The target was a DUF2769 domain-containing protein from Methanoregula, possibly a single domain of it.

Target sequence: MMKPDTTKVEDSDANVQTCMKYCGSCPSYRQNALSRYEPGWLFCSRGTSAAPRMKEAGCFCPACELFARHSLVIGHFCERH

Its site combined helical and loop surfaces, and the binder was an antibody Fv.

Starting design: VH: QVQLVQSGAEVKKPGSSVKVSCKASGGSLDDYPVSWVRQAPGQGLEWMGWILAIEGITNYAQKFQGRVIITADESSNTAYMELNSLKSEDTAVYYCAKLNTGYSRRNPNTNQLALDIWGQGTMVTVSS VL: DIVLTQTPLSLPVSLGDQASISCRSSQSVVEFYGYPYLHWYLQKPGQSPKLLIYKVSNRYSGVPDRFSGSGSGTDFTLKISRVEAEDLGVYFCSQVAARFIVTFGAGTKLELK

Computed backbone of the complex, before any changes:
């Protein structure tokens, strides 16, 4: 079972700003209107979205500076696993 | 089906700049990173960088940092690559290509992370 | 930075031959969801590169089953069981890493003897 590790990224305002750029561009984020649910951002620290039904449209997690900085290997942090 | 159509060939003098366009059809440019790759005559492929169009986020290969500018215009569904301070060794065919970032846990074979659709290429010749 | 080394750089064949092309990476490739994102492209003369094999061994849509890919770690291979005229061209291996950084091998030209 491949499961994202949410313990490596600090829950900080700076990391939220980075997340807003990369996740804000992300097709899965945009097409599922994830801004309407909690957590609204920073899924790699805060965990999965509460959105009830998610369409998998594409994932930009591996492009993100936080993904690279923390050597993450599993993306799709917004989606339930 | 996504298609990428590029602007026509260009002849440039050293020291000038070139801007190549890449118009997407069959889908929104917003849904995938657009990479730029060049190929000098008789040589291999060189990745130059990519753009995420919605926020205009770019990542450039170190070799081109400072000379390349990649942009996108969402209203025309078009990406652009501009290369400044041209030299004769910049003579190459320039390609745009779509990176497939689709992911499905149900069908993992759809998870490619590969350049699956390429433009036809734009020849840029730099000569004095 | 990952360097991909292809061998041979030129592979002369007769139609109907088996062909084998090697791609070696300077370090372990980055894996997402348990797979290396190592790919093979074919560029026929005068054409754009086209995706042939993705994630080591998966044939892209429309690619004949005479093409197969294999490998793990740092050592990867593309095989063509029986070369046809339409297979001639330059084969590139490629890897995608964190931050969607793309690396290409130098290419292997498959050409008639």
């Amino acid at each position: 079972m491949m499961k994202p590790d949410t313990t490596k990224v600090e829950d900080s305002d700076a990391n939220v700003q980075t997340c807003m750029k990369y996740c804000g561009s992300c097709p899965s984020y945009r097409q599922n209107a994830l801004s309407r649910y909690e957590p609204g951002w920073l899924f790699c620290s805060r965990g999965t979205s509460a959105a009830p039904r998610m369409k998998e449209a594409g994932c930009f997690c591996p492009a993100c500076e936080l993904f690279a900085r923390h050597s993450l290997v599993i993306g799709h942090f917004c989606e339930r696993h | 089906q996504v298609q990428l159509v590029q602007s026509g060939a260009e002849v440039k003098k050293p020291g000038s700049s070139v801007k190549v366009s890449c118009k997407a059809s069959g889908g929104s440019l917003d849904d995938y990173p657009v990479s730029w790759v060049r190929q000098a005559p008789g040589q291999g492929l060189e990745w130059m960088g990519w753009i995420l169009a919605i926020e205009g986020i770019t990542n450039y290969a170190q070799k081109f940092q400072g000379r390349v500018i990649i942009t996108a215009d969402e209203s025309s569904n078009t990406a652009y690559m501009e290369l400044n301070s041209l030299k004769s060794e910049d003579t190459a065919v320039y390609y745009c290509a779509k990176l497939n970032t689709g992911y499905s846990r149900r069908n993992p074979n759809t998870n490619q992370l590969a350049l699956d659709i390429w433009g036809q290429g734009t020849m840029v010749t730099v000569s004095s | 930075d990952i360097v991909l080394t292809q061998t041979p750089l030129s592979l002369p064949v007769s139609l109907g031959d088996q062909a084998s092309i090697s791609c070696r990476s300077s370090q372990s490739v980055v894996e997402f969801y348990g797979y290396p994102y190592l790919h093979w492209y074919l560029q026929k003369p005068g054409q754009s590169p086209k995706l042939l094999i993705y994630k080591v061994s998966n044939r892209y849509s429309g690619v004949p089953d005479r093409f197969s890919g294999s490998g793990s770690g740092t050592d990867f291979t593309l095989k063509i069981s029986r070369v046809e005229a339409e297979d001639l061209g330059v084969y590139f291996c490629s890897q995608v890493a964190a931050r969607f950084i793309v690396t290409f091998g130098a290419g292997t030209k498959l050409e008639l003897k």

The site spanned helical residues within M20–Q31 and P62–A68, a loop at E56–F60, and loop residues within L72–H81. Binder residues are marked HC (heavy chain) or LC (light chain) and numbered sequentially along each chain; unmarked residues are the target's. All structures and effects came from computed predictions of the interface, not measurements. Each variant was made from the parent, the best design so far, and replaced it only by ranking higher.

## Variant 1: HC T101V/Y103D

In CDR-H3, HC T101 lay against F60 and shared a backbone hydrogen bond with C59, while HC Y103 rested on H76. The variant ranked lower. Valine kept the threonine's contacts, but aspartate hardly reached H76, and LC F100 left F60. Losing the aromatic ring was a plausible cause, though neither edit was isolated.

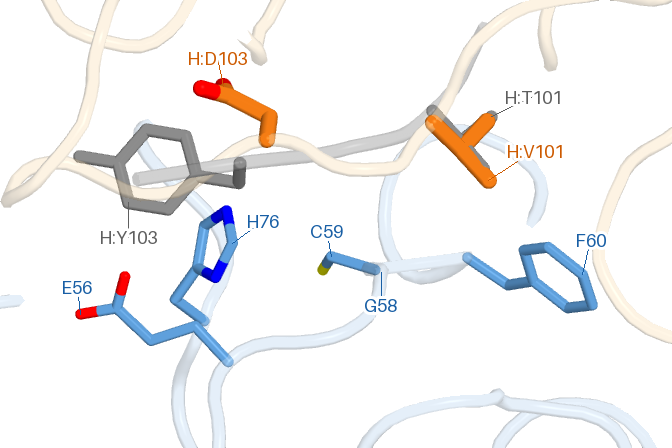
HC T101V/Y103D near C59, F60 and H76, with old side chains gray, new ones orange and target residues blue. Throughout, dashed lines are the polar contacts of just the one model drawn; a bond that most other predictions lack is treated as absent in the text.

## Variant 2: HC L52Y, LC F100L

HC L52 in CDR-H2 touched Y22, S25 and F60; LC F100 in CDR-L3 touched F60, P62 and A63. Predicted affinity fell sharply. Tyrosine hydrogen-bonded to R30 and the S25 backbone but lost Y22, and leucine no longer reached F60. The added polar bonds apparently could not replace the original hydrophobic fit.

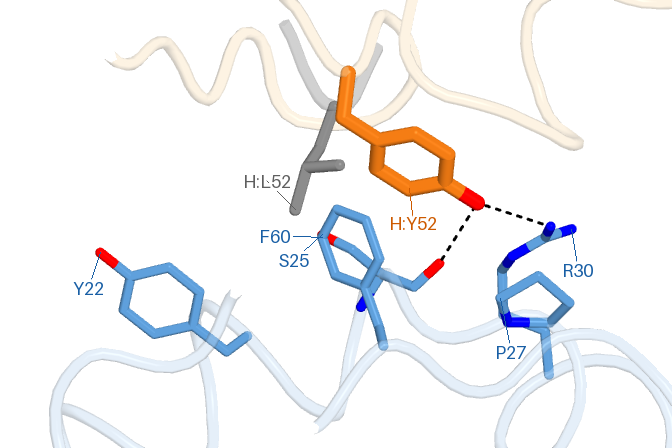
HC L52Y among Y22, S25, R30 and F60.

## Variant 3: HC G102Y/R105V

HC G102 only grazed G58, while HC R105 contacted H81 and hydrogen-bonded to the R80 backbone. The pair was predicted to improve binding and was carried forward. Tyrosine settled against E56 and A57, and valine against H76 and H81. Added packing on these loops may have outweighed the lost hydrogen bond, with either edit potentially responsible.

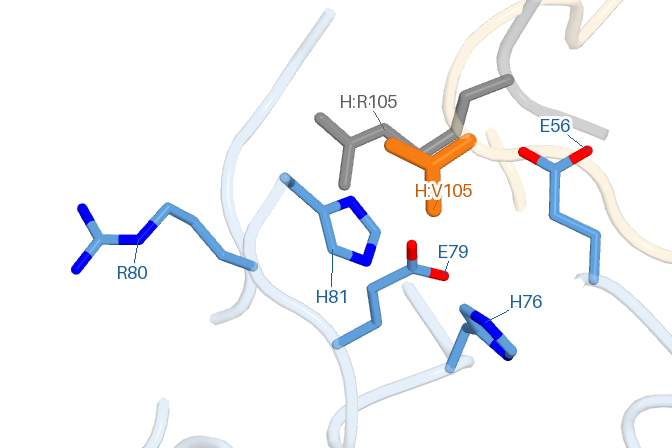
HC R105V near H76, R80 and H81.

## Variant 4: HC Y102N/Y103H

HC Y102 covered E56 and A57. HC Y103 touched C59, H76 and H81 and bonded backbone to backbone with A57. The ranking hardly moved, so the parent stayed. Asparagine made only glancing contact, but histidine kept A57, C59 and H76. New hydrogen bonds from HC D31 and LC Y33 may have offset the lost packing.

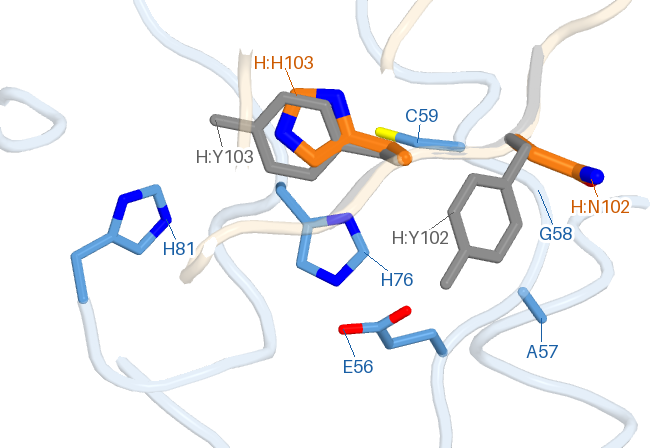
HC Y102N/Y103H beside E56, A57, C59 and H76.

## Variant 5: LC Y33W

LC Y33 in CDR-L1 lay against P62 and G75, with a backbone hydrogen bond to V73. Predicted affinity was essentially unchanged, and the edit was not kept. Tryptophan retained only P62; the contacts did not explain why this cost so little.

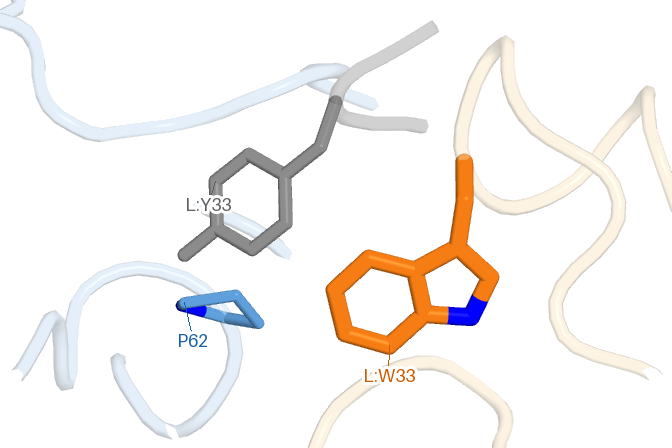
LC Y33W beside P62, with the old binder overlaid on the new pose.

## Variant 6: HC S104K, LC F100S

HC S104 hydrogen-bonded to E56, and LC F100 sat against F60, P62 and A63. The variant was predicted to bind much more weakly. Lysine touched E56 without the hydrogen bond. Serine bonded to the P62 backbone but lost F60, and LC F32 left F67. A small polar residue probably suited this nonpolar patch poorly, although the lysine could have contributed.

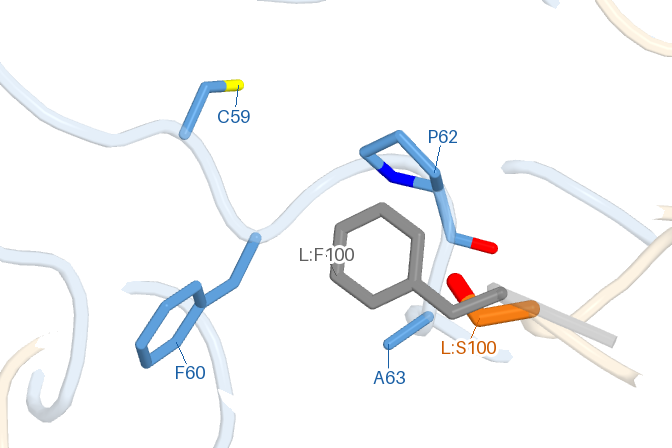
LC F100S near F60, P62 and A63.

## Variant 7: HC E55T/T101L

HC E55 skimmed K21 and S25, while HC T101 held the C59 backbone and touched F60. This pair ranked far lower. HC T55 remained peripheral. Leucine kept F60 but lost the C59 bond, and HC Y103 lost its bond to A57, suggesting that the longer side chain disturbed the pairing of CDR-H3 with the target loop.

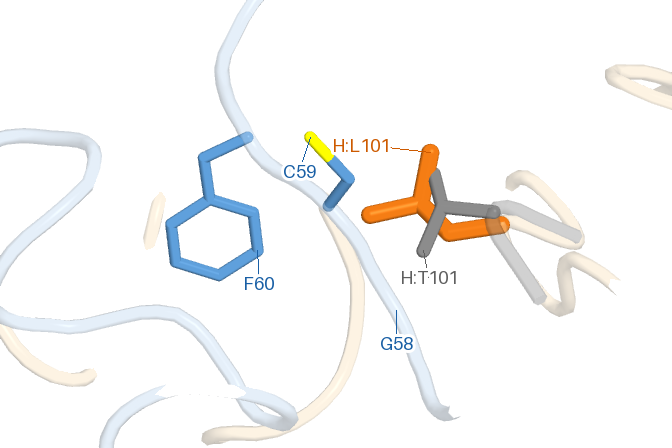
HC T101L beside G58, C59 and F60.

## Variant 8: HC L52N, LC F100I

Both old residues met F60, with HC L52 also on Y22 and LC F100 on P62 and A63. The edits were expected to hurt substantially. Asparagine lost Y22, and both the isoleucine and HC T101 ended up off F60. HC W50 moved onto F60, but apparently could not make up for the disrupted packing.

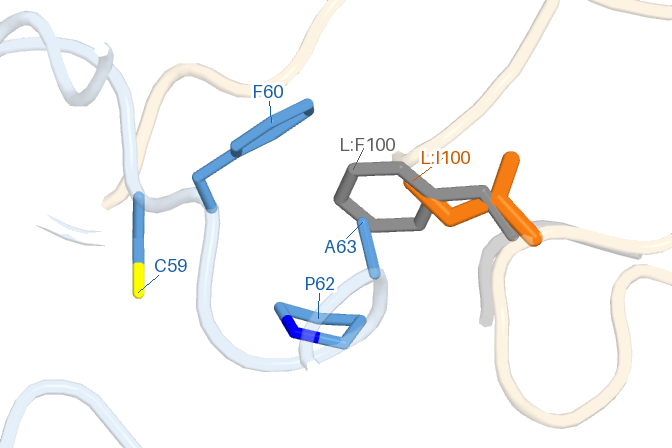
LC F100I near F60, P62 and A63.

## Variant 9: HC L52W, LC F100M

HC L52 bridged Y22 and F60, and LC F100 spanned F60, P62 and A63. Predicted affinity dropped steeply. Methionine preserved those partners, whereas tryptophan touched S25, C26, P27 and F60 but not Y22. HC T101 again lost F60. Shape seemed to matter here beyond hydrophobicity alone.

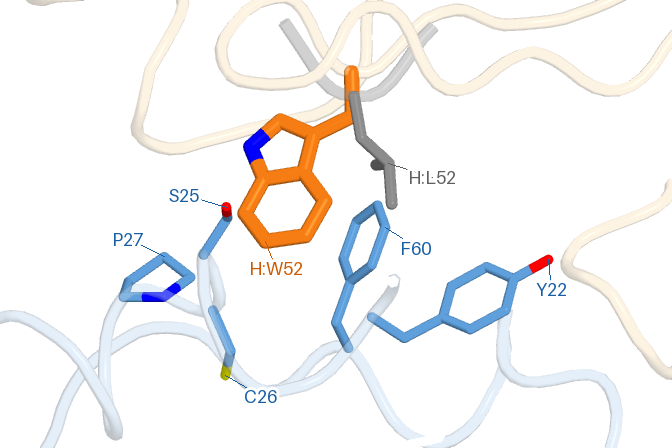
HC L52W among Y22, S25, C26, P27 and F60.

## Variant 10: HC Y103W/P108G

HC Y103 bonded to the A57 backbone and touched C59, H76 and H81; HC P108 touched M1. The variant ranked about level with the parent, which stayed. Tryptophan kept all but H81, and glycine had no stable contact. As with histidine, another ring seemed acceptable at HC 103, and the M1 contact looked dispensable.

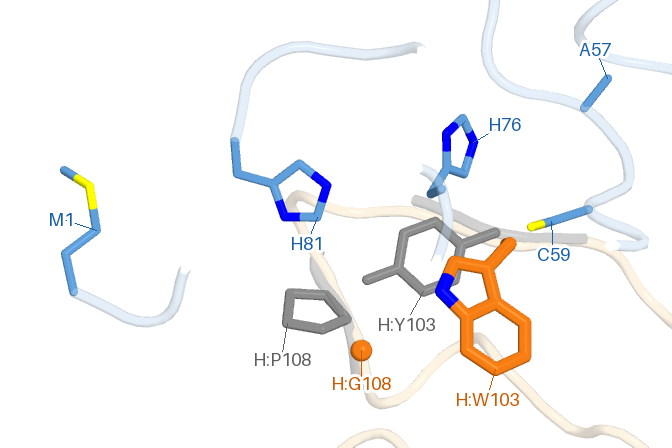
HC Y103W/P108G with M1, A57, C59 and H76.

## Variant 11: HC E55S, LC E31Y

HC E55 brushed K21 and S25, and LC E31 brushed V73. Predicted binding held steady, and neither edit was retained. Serine hydrogen-bonded to S25, while tyrosine lay against P62 and F67 and bonded to the P62 backbone. Why these additions brought no gain was unclear.

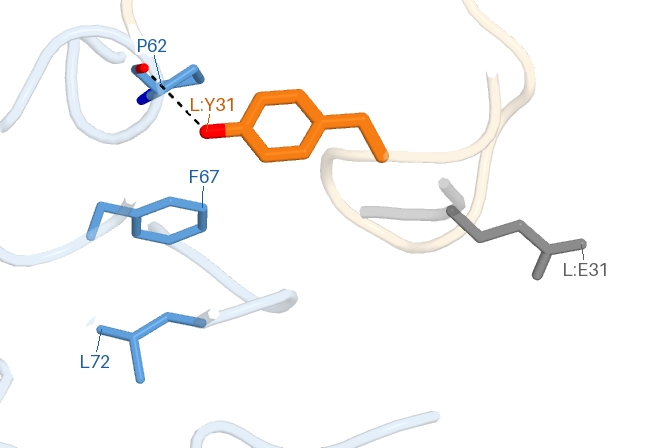
LC E31Y near P62, F67 and L72.

## Variant 12: HC I57V/T110S

HC I57 in CDR-H2 rested on K21 and Y22, whereas HC T110 had no lasting target contact. The variant ranked higher and became the parent. Valine kept the same partners, and serine stayed off the target. Elsewhere, HC I54 gained S25 and LC Y33 bonded to the H76 backbone, so a subtle repositioning may have helped.

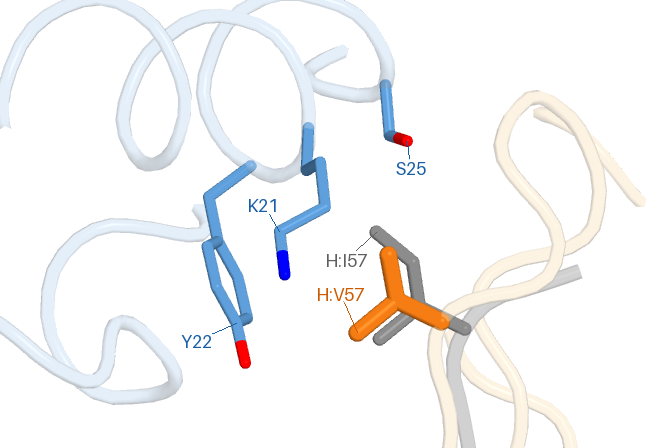
HC I57V beside K21, Y22 and S25.

## Variant 13: HC T101M/Y103Q

HC T101 bonded to the C59 backbone and touched F60; HC Y103 bonded to the A57 backbone and touched C59 and H76. The edits were predicted to impair binding. Methionine kept only F60, and glutamine traded the tyrosine's contacts for a bond to the C59 backbone. HC R106 also lost its salt bridge to E56. As in variant 7, the loop pairing had probably loosened.

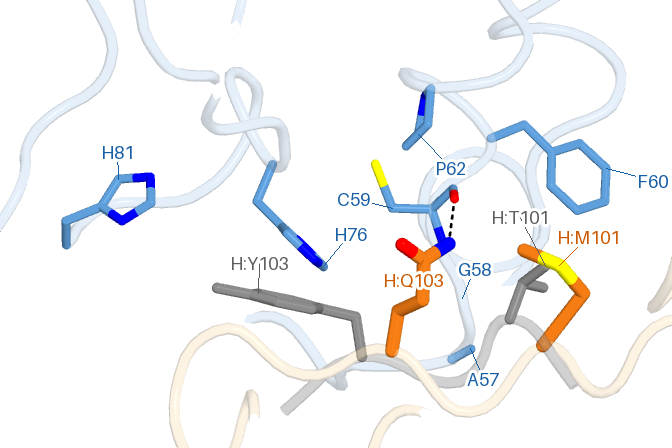
HC T101M/Y103Q near A57, C59, F60 and H76.

## Variant 14: HC D30S

HC D30 in CDR-H1 hydrogen-bonded to R30 through its backbone. Predicted affinity rose, and the edit was carried forward. Serine made the same bond, which needed no acidic side chain, and LC Y33 gained P62. The benefit belonged to this single edit, but its local contacts did not explain it.

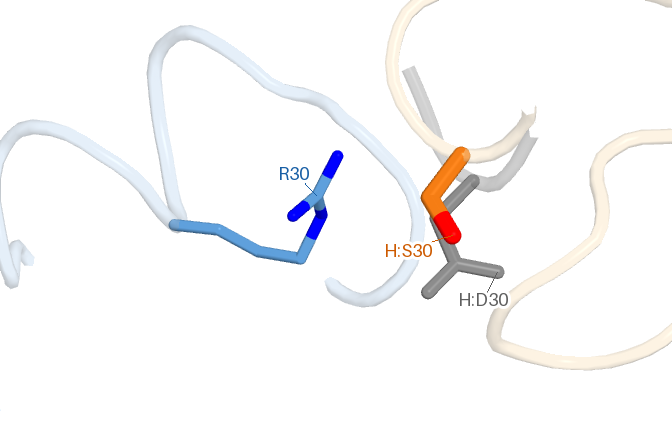
HC D30S beside R30.

## Variant 15: HC D31W/L52S

HC D31 formed a salt bridge with R30 and a hydrogen bond with Q31, while HC L52 touched Y22, S25 and F60. The variant was predicted to bind more weakly. Tryptophan lay against P27 and R30 without those polar bonds, and serine scarcely reached the target. Lost charge pairing, lost packing or both could have been responsible.

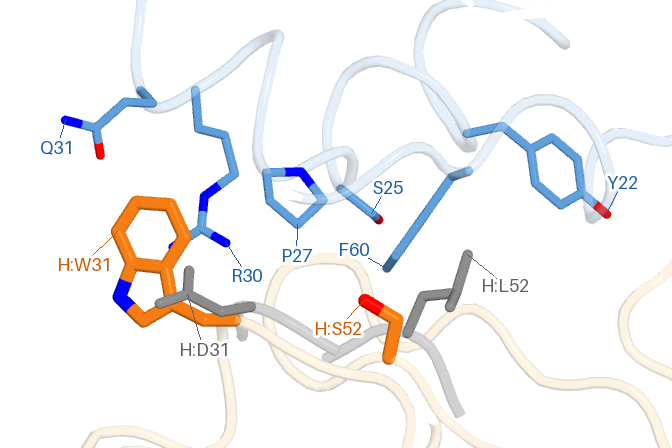
HC D31W/L52S among Y22, P27, R30, Q31 and F60.

## Variant 16: HC E55K/Y103D/V105A

HC E55 touched K21, G24 and S25, its backbone bonding to S25. HC Y103 engaged A57, C59 and H76, and HC V105 touched H76, E79 and H81. The combination ranked lower. Lysine lost the S25 bond and alanine lost H81. Aspartate hydrogen-bonded to H76 but gave up A57 and C59, again consistent with a preference for a ring at HC 103.

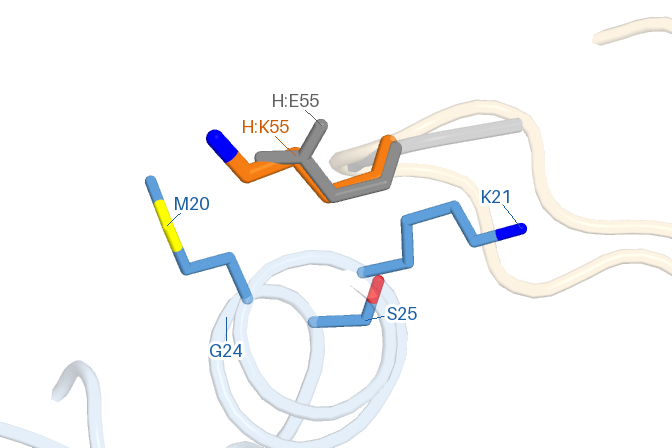
HC E55K near K21, G24 and S25.

## Variant 17: HC D31T/Y32W

HC D31 paired with R30 and Q31, and HC Y32 only grazed F60. These edits were expected to hurt. Threonine lost both polar interactions, and tryptophan still hardly touched F60. Together with variant 15, this suggested that the aspartate's charge was useful opposite R30.

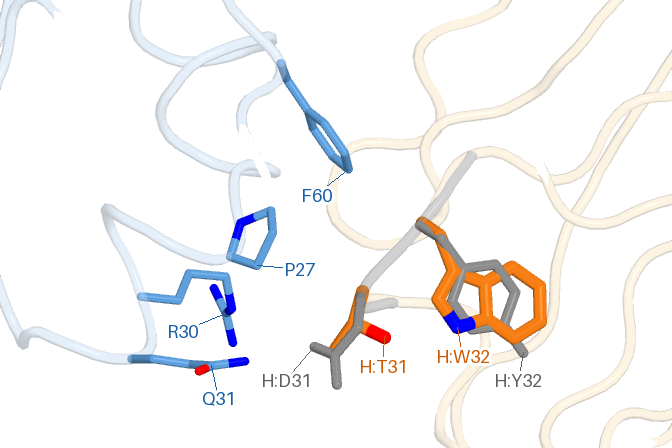
HC D31T/Y32W near R30, Q31 and F60.

## Variant 18: HC N111L/A114S, LC A97G

HC N111 and HC A114 in CDR-H3, like LC A97 in CDR-L3, had no persistent target contact. The variant was predicted to bind more tightly and became the parent. The new residues also stayed off the target. HC S104 gained packing with E56 and LC F32 with V73, while HC Y102 left A57 and LC Y33 left P62. An indirect effect on loop shape was possible, but the contacts gave no clear explanation.

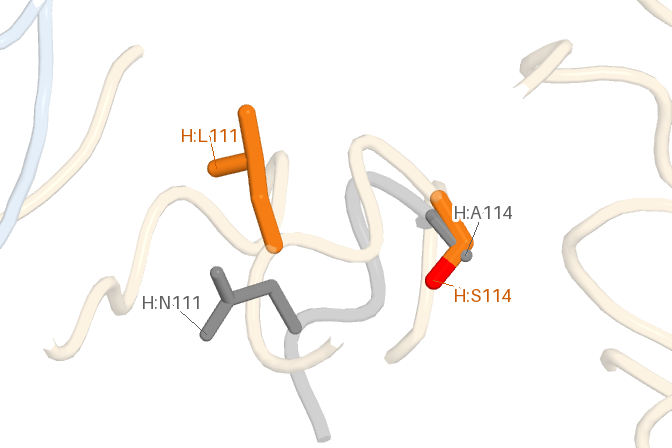
HC N111L/A114S, with no target residue close enough to draw.

## The resulting design

Variant 18 was the best overall, ranking far higher than the start with a confidently predicted interface. It carried HC D30S/I57V/G102Y/R105V/T110S/N111L/A114S and LC A97G.

Final design: VH: QVQLVQSGAEVKKPGSSVKVSCKASGGSLSDYPVSWVRQAPGQGLEWMGWILAIEGVTNYAQKFQGRVIITADESSNTAYMELNSLKSEDTAVYYCAKLNTYYSVRNPNSLQLSLDIWGQGTMVTVSS VL: DIVLTQTPLSLPVSLGDQASISCRSSQSVVEFYGYPYLHWYLQKPGQSPKLLIYKVSNRYSGVPDRFSGSGSGTDFTLKISRVEAEDLGVYFCSQVGARFIVTFGAGTKLELK

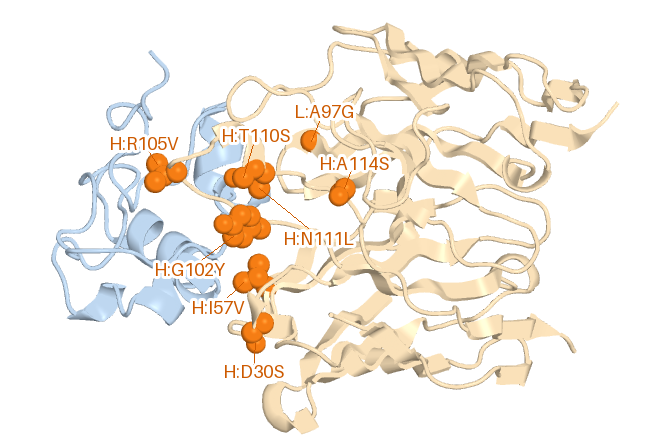
The final complex, with the target pale blue, the binder pale orange and side chains changed from the start as orange spheres.

## What the predictions favored

The predictions favored a closely fitted hydrophobic center around F60: leucine at HC 52, reaching Y22, and phenylalanine at LC 100, covering P62 and A63. Every variant replacing either ranked lower, though always with another edit present. HC P33, HC W50 and LC R99 also contacted this region but were never varied, and aromatic LC F32 and LC Y33 extended the interface over F67 and V73–H76.

Along E56–F60, the preference was for backbone pairing with CDR-H3, supported by compact threonine at HC 101 and a ring at HC 103, whether tyrosine, histidine or tryptophan. HC Y102 and HC V105 were favored as a pair, and HC S104 and HC R106 gave E56 polar partners. Opposite R30, aspartate was favored at HC 31 and serine at HC 30.

The changes to avoid, by these predictions, were reshaping the packing around F60, lengthening HC 101, placing aspartate or glutamine at HC 103, and removing the charge at HC 31. Extra contacts alone did not ensure higher predicted affinity, and most gains came from edits at or beyond the edge of the interface that left its center intact.